# Side-chain replacements in a minibinder against a *Meloidogyne* BTB domain-containing protein

A methionine lies at the heart of the site considered here, on a largely helical surface that combines hydrophobic side chains with numerous acidic ones. The target is a BTB domain-containing protein from the *Meloidogyne incognita* group, and its partner is a 67-residue minibinder. All structures and outcomes described below are computed from a structural model and, however plausible, have not been verified by measurement.

Target sequence: MMNSMGRKYEDNEDRLRILKKSFIKMFEKETLADFVIKIDDETINTHRCVLAQNSEVFKRMLGQNMIEAKIGEIKIVDCSIDCFRAMLEFFYSGEIEINTFEKLGEDLYAIADKYEVVTLKEVCEQYMAMSIKFFAISFV

Starting design: MIDDAIKAIIKALFAIREFKREFKENEDDGDPDTKELIAFLLEVAIELAEILEELREERRKERRKKQ

Modelled complex:
């Protein structure tokens, strides 16, 4: 049996990995999905509880039973499906990959502001600050 | 408010980054005036990034006080 301190740290990392995989799988498999995002001719099935937990806009819309909540769908006209999907994936995983931020960061920041997703706004701020620091070192 | 100032800085930093990308893609621009402009924008971006981090820390302090 390995020492408890080393095992406890490793066990916590494994627990976090398992939880992340479970939430990501719920999104990918659409397990018990109960809400539809429509963008152009495409759709994404997702979960009301995930939307409401991560976005104050969706929290109000779903909590006040607005028309989108009654129908169980919303039409998005102000961002690309790639951008909205990246935000949804963040809701389940807690992460934005650096390559995704490179391609979509400005759009992600705008959509996070529009839908009042505080956590994603903060991640975008952090990535931008790190990007400028790297940029300054590389350019000199 | 602090959040509005942070948003303005983030938008400015994205604009500077996009300008730098256009310069890199063109690579035909050995123009001294363009290089000088890029160097100036880099200095502005560094200062904005420092202000951004100060404002983010101020925001964190205010959120702790509200608890």
């Amino acid at each position: 049996m390995m020492n408890s301190m080393g095992r406890k740290y490793e066990d916590n990392e494994d627990r976090l990995r398992i939880l992340k995989k479970s939430f990501i799988k719920m999104f990918e498999k659409e397990t018990l999905a109960d809400f539809v995002i429509k963008i152009d001719d495409e759709t994404i099935n997702t979960h009301r509880c995930v939307l409401a937990q991560n976005s104050e806009v969706f929290k109000r819309m779903l909590g006040q039973n607005m028309i989108e909540a009654k129908i169980g769908e919303i039409k998005i006209v102000d961002c690309s499906i790639d951008c909205f999907r990246a935000m949804l994936e963040f809701f389940y995983s807690g992460e934005i990959e650096i390559n995704t931020f490179e391609k979509l960061g400005e759009d992600l920041y705008a959509i996070a502001d529009k839908y009042e997703v505080v956590t994603l706004k903060e991640v975008c701020e952090q990535y931008m600050a790190m990007s400028i620091k790297f940029f300054a070192i590389s350019f000199v | 408010m602090i959040d509005d100032a942070i948003k303005a800085i983030i938008k400015a930093l994205f604009a500077i980054r996009e300008f730098k990308r256009e310069f890199k893609e063109n690579e035909d621009d050995g123009d001294p005036d363009t290089k000088e402009l890029i160097a100036f924008l880099l200095e502005v971006a560094i200062e904005l990034a420092e202000i951004l981090e100060e404002l983010r820390e101020e925001r964190r302090k205010e959120r702790r006080k509200k608890q």

Binder helix 1 lies across that methionine, target Met128, while helix 2 runs from target Phe139 toward Glu122. Throughout, residues numbered above 100 belong to the target and the others to the binder. Each trial modifies the current lead, initially the starting design, and is compared with it.

## Trial 1: L13T/A45V

When L13T/A45V is introduced, predicted binding is greatly weakened, and the pair is discarded. Binder Leu13 originally rests against target Met128 and Ile132, and Ala45 also meets Ile132; the variant cannot be placed reliably. A shorter, polar threonine may cover this hydrophobic patch poorly, or valine may crowd it, but the two effects cannot be separated.

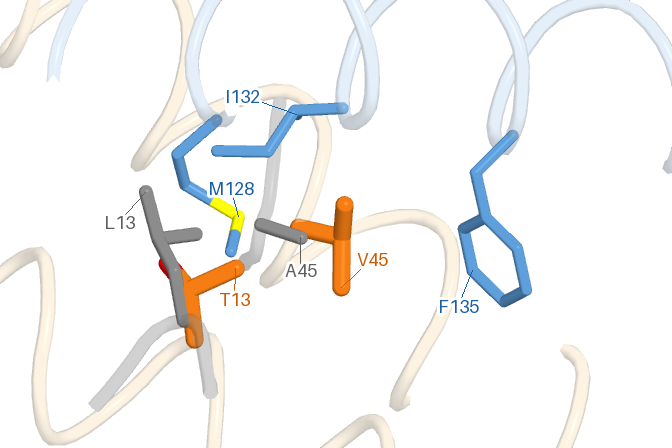
L13T/A45V beside target Met128, Ile132 and Phe135, with old side chains in gray, new ones in orange and target residues in blue. Each close-up shows one of several predicted models, with close polar atoms joined by dashes; the discussion ignores those that don't recur across predictions.

## Trial 2: K7M/F14A

For K7M/F14A, modelled affinity falls sharply, and the lead stands. Binder Lys7 forms a salt bridge with target Asp113, while Phe14 sits among Phe101, Gly105, Glu106 and Met128. With both the charge and the ring removed, no dependable binding arrangement emerges. Either loss could be responsible.

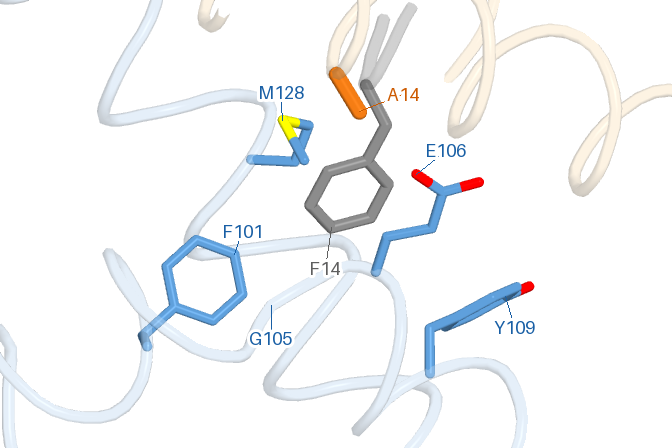
F14A with target Phe101, Gly105, Glu106, Tyr109 and Met128.

## Trial 3: K35T

The predicted consequence of K35T is preserved binding, and the lead is unchanged. Neither lysine nor threonine at this helix 2 position keeps a steady contact with the target, which probably explains the indifference.

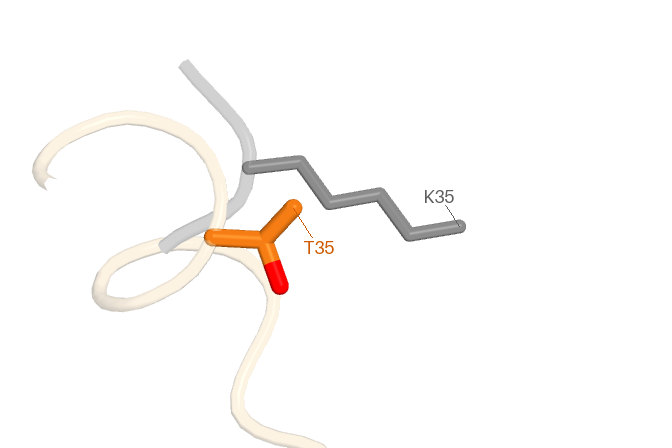
K35T, with no target residue near enough to be drawn.

## Trial 4: R17V

Taken on its own, R17V appears binding-neutral in the model and is not retained. Binder Arg17 pairs with target Glu102 and lies against Met128, whereas valine touches Phe135 instead. The new hydrophobic contact may offset the losses, or the salt bridge may contribute little.

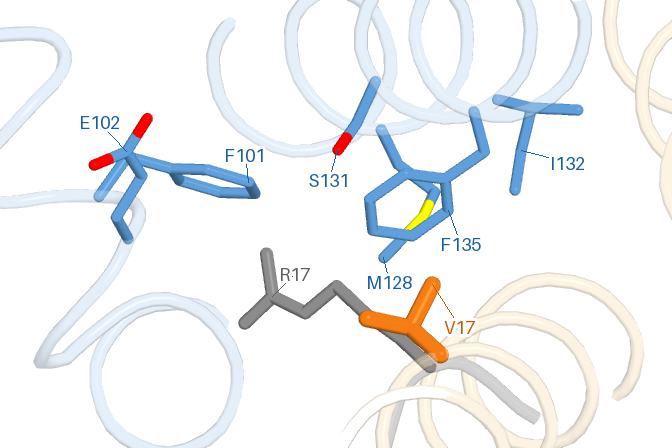
R17V amid target residues including Glu102, Met128 and Phe135.

## Trial 5: R17K/L52I

When R17K/L52I enters the current lead, computed binding is essentially unchanged, so neither replacement is kept. Binder Lys17 preserves the Glu102 bridge and Met128 contact, reaches Ile132 and Phe135, and hydrogen-bonds to Ser131. On helix 2, Leu52 only grazes Glu125 and Ala129, and isoleucine makes no lasting contact. A richer set of contacts thus need not mean a better design.

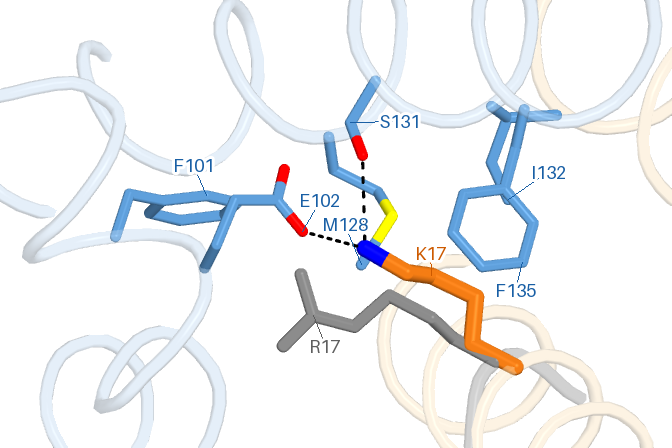
R17K with target Glu102, Met128, Ser131, Ile132 and Phe135.

## Trial 6: R63Q

For R63Q, predicted affinity stays level, and the lead keeps arginine. Glutamine gives up the salt bridge from binder Arg63 to target Glu122, suggesting that this peripheral pair is dispensable, as exposed charge pairs often are.

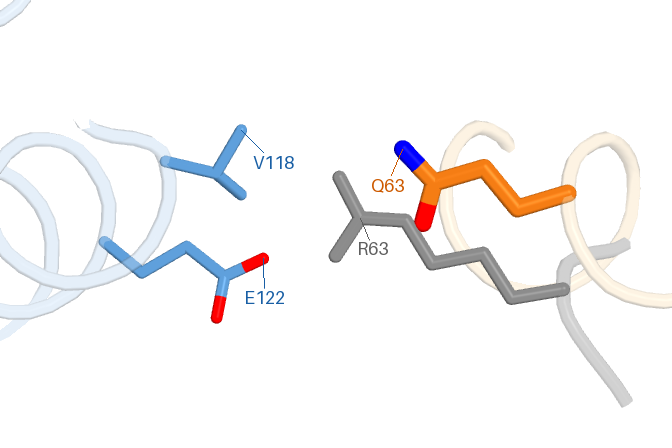
R63Q near target Val118 and Glu122.

## Trial 7: R21K

The modelled result of R21K is much the same binding, with no change of lead. Binder Arg21 engages target Glu102 through both a salt bridge and a hydrogen bond to its backbone. The shorter lysine sustains neither, so these interactions seem to add little.

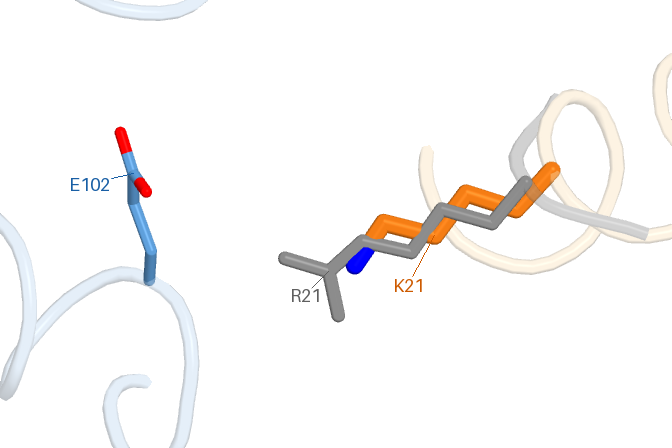
R21K beside target Glu102.

## Trial 8: R59N

By itself, R59N is predicted to disfavor binding and is set aside. Binder Arg59, on helix 2, forms a salt bridge with target Glu125, while the short, neutral asparagine holds no contact. This charge pair apparently matters more than those of Arg21 and Arg63, perhaps because Glu125 adjoins the hydrophobic center.

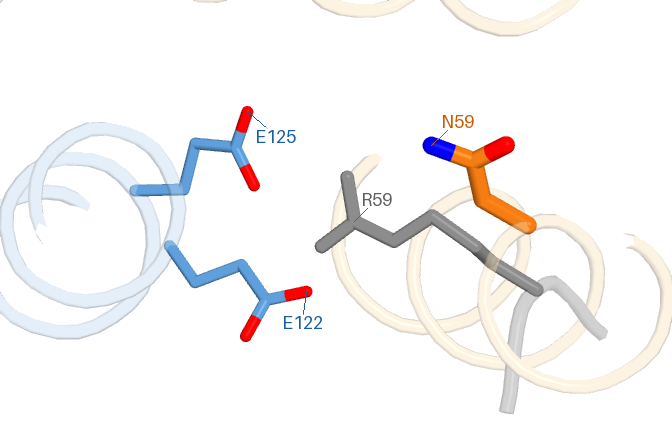
R59N facing target Glu122 and Glu125.

## Trial 9: I46V

Introducing I46V leaves expected binding about the same, and isoleucine stays. Binder Ile46 rests on target Ala136, whereas valine, one carbon smaller, only brushes Ala136 and Ile132. Binder Glu53 meanwhile gains a contact with Ala129. Close packing at position 46 appears unnecessary.

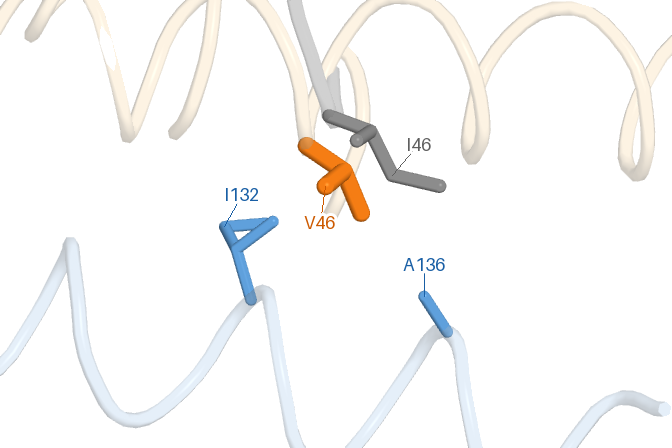
I46V with target Ile132 and Ala136.

## Trial 10: K11Y/R17Y

With K11Y/R17Y, predicted affinity rises, and this variant becomes the current lead. Binder Lys11 has no stable partner on the target, but Tyr11 lies against Glu106 and Tyr109. Further along helix 1, Tyr17 exchanges arginine's Glu102 bridge and Met128 contact for packing against Ser131. The added aromatic surface plausibly broadens the interface, although neither tyrosine is tested alone.

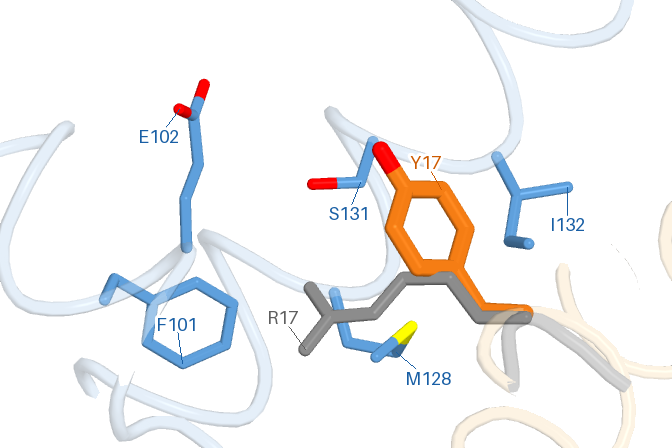
R17Y with target Phe101, Glu102, Met128, Ser131 and Ile132.

## Trial 11: A49V

The computed consequence of A49V is strengthened binding, and it joins the two tyrosines in the lead. On helix 2, binder Ala49 touches target Ile132; valine keeps that contact and adds Ala129. Its two extra methyl groups probably fill space beside the small target alanine.

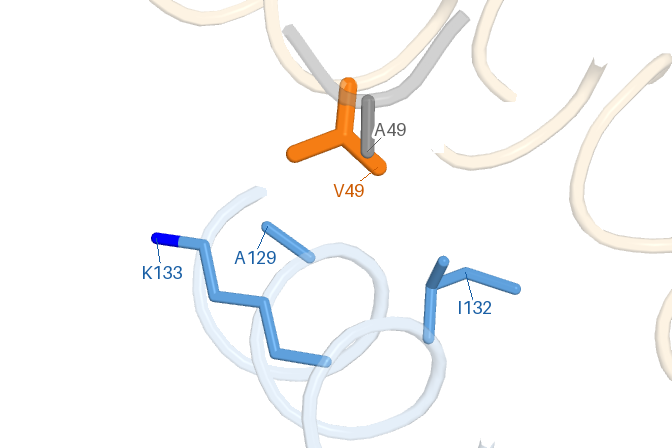
A49V beside target Ala129, Ile132 and Lys133.

## Trial 12: F14N

Taken alone, F14N appears to disfavor binding strongly in the model and is rejected. In the lead, binder Phe14 is surrounded by target Phe101, Gly105, Glu106, Tyr109 and Met128. With asparagine, the binder finds no convincing position. Glycine's lack of a side chain likely leaves a hollow that a ring fills and a small polar amide cannot, consistent with the result for K7M/F14A.

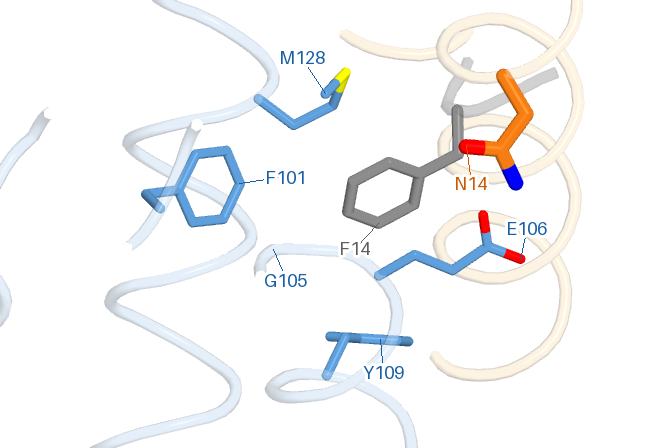
F14N, with the variant laid onto the earlier design's pose, among target Phe101, Gly105, Glu106, Tyr109 and Met128.

## Trial 13: I10L

When I10L is made, predicted binding hardly moves, and the lead stands. Like isoleucine, leucine at this helix 1 position contacts target Tyr109, Glu125 and Met128, so the surface seems to accept either branching pattern.

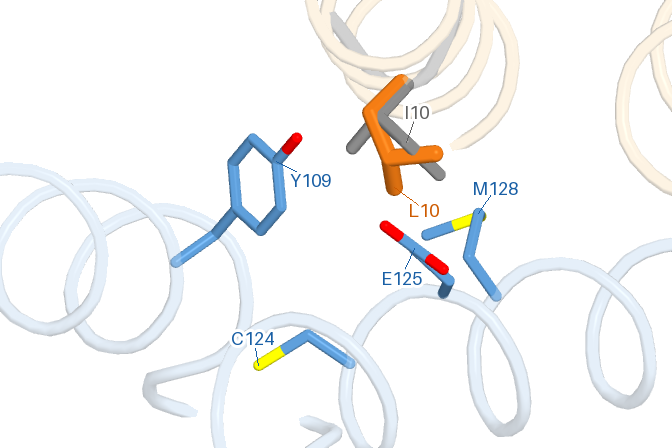
I10L with target Tyr109, Cys124, Glu125 and Met128.

## Trial 14: I10V

For I10V, modelled affinity is flat, and Ile10 remains. Valine keeps the Tyr109 contact but loses Glu125 and Met128. Elsewhere, binder Glu53 gains a salt bridge to target Lys133 and Arg59 settles against Glu122. These may compensate, or position 10 may simply tolerate a smaller aliphatic group.

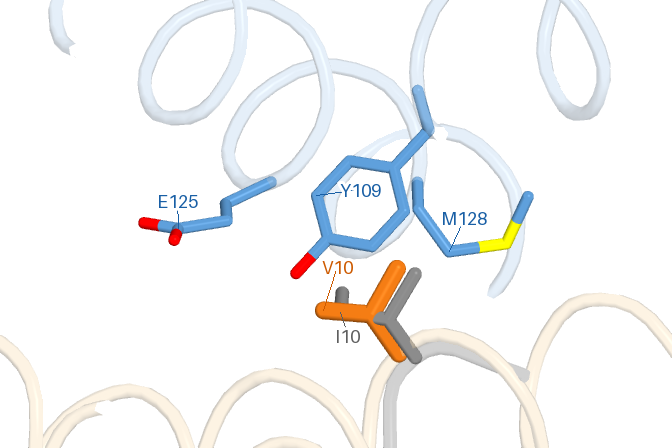
I10V with target Tyr109, Glu125 and Met128.

## Trial 15: E53W

The predicted effect of E53W is much weaker binding, and it is dropped. Binder Glu53, on helix 2, scarcely reaches target Ala129 and Lys133. Tryptophan presses against Glu125, Gln126 and Ala129 and hydrogen-bonds to Glu125. Other contacts shift too: although some form, binder Ile10 loses Met128, Leu42 loses Phe139 and Ala45 loses Ile132. The bulky indole may gain its local contacts by displacing the binder from a better overall fit.

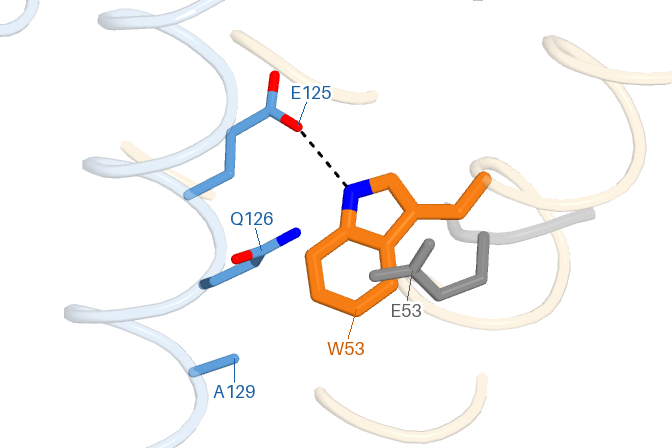
E53W, with the old binder laid onto the new pose, beside target Glu125, Gln126 and Ala129.

## Trial 16: K20M

On its own, K20M is expected to favor binding and is carried forward. Both lysine and methionine at this helix 1 position lie against target Phe135, but an uncharged thioether probably suits the aromatic surface better. Nearby binder Tyr17 gains contacts with Met128, Ile132 and Phe135, which may also help. The Ile46 contact with Ala136 and a bridge from Arg59 to Glu122 are lost.

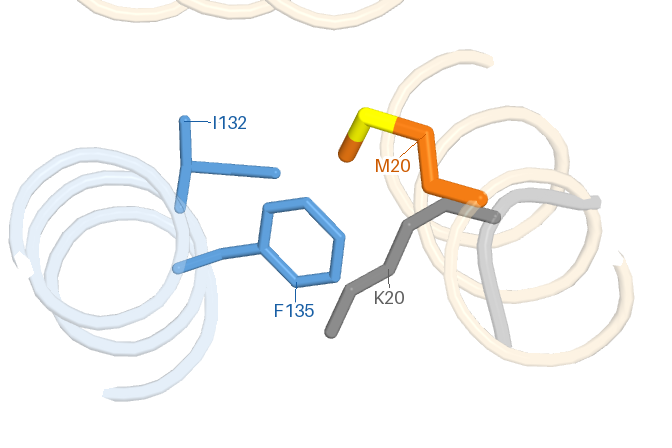
K20M with target Ile132 and Phe135.

## The final design: K11Y/R17Y/K20M/A49V

The best design overall carries K11Y/R17Y/K20M/A49V. It is predicted to bind far better than the starting design, and its interface is modelled with confidence.

Final sequence: MIDDAIKAIIYALFAIYEFMREFKENEDDGDPDTKELIAFLLEVAIELVEILEELREERRKERRKKQ

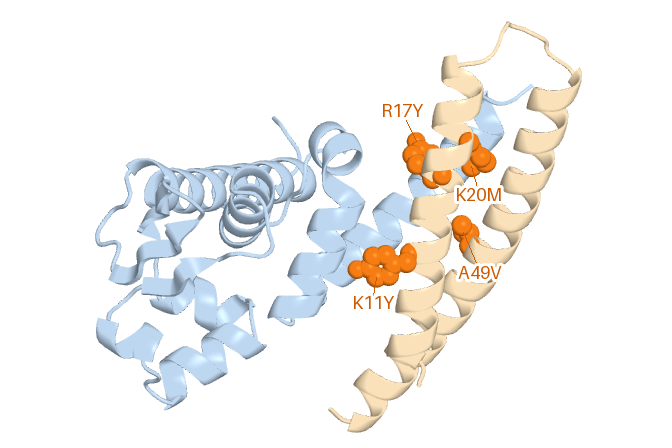
The whole final complex, with the target in pale blue, the binder in pale orange and side chains that differ from the start as orange spheres.

## What the target asks of a binder

The predictions favor a hydrophobic center anchored by binder Phe14, whose ring occupies the space around target Gly105. Leu13 and Ala45 are best preserved against Ile132, although they are tested only together. Around them, the model prefers valine at 49 against Ala129 and Ile132, methionine at 20 against Phe135, and tyrosines at 11 and 17 as a pair. Position 10 accepts isoleucine, leucine or valine.

Among the charges, Arg59 opposite target Glu125 is worth keeping, whereas the salt bridges from positions 17, 21 and 63 appear individually expendable. The predictions disfavor a small polar residue at 14, a short neutral one at 59, the L13T/A45V combination, and a side chain as bulky as tryptophan at 53.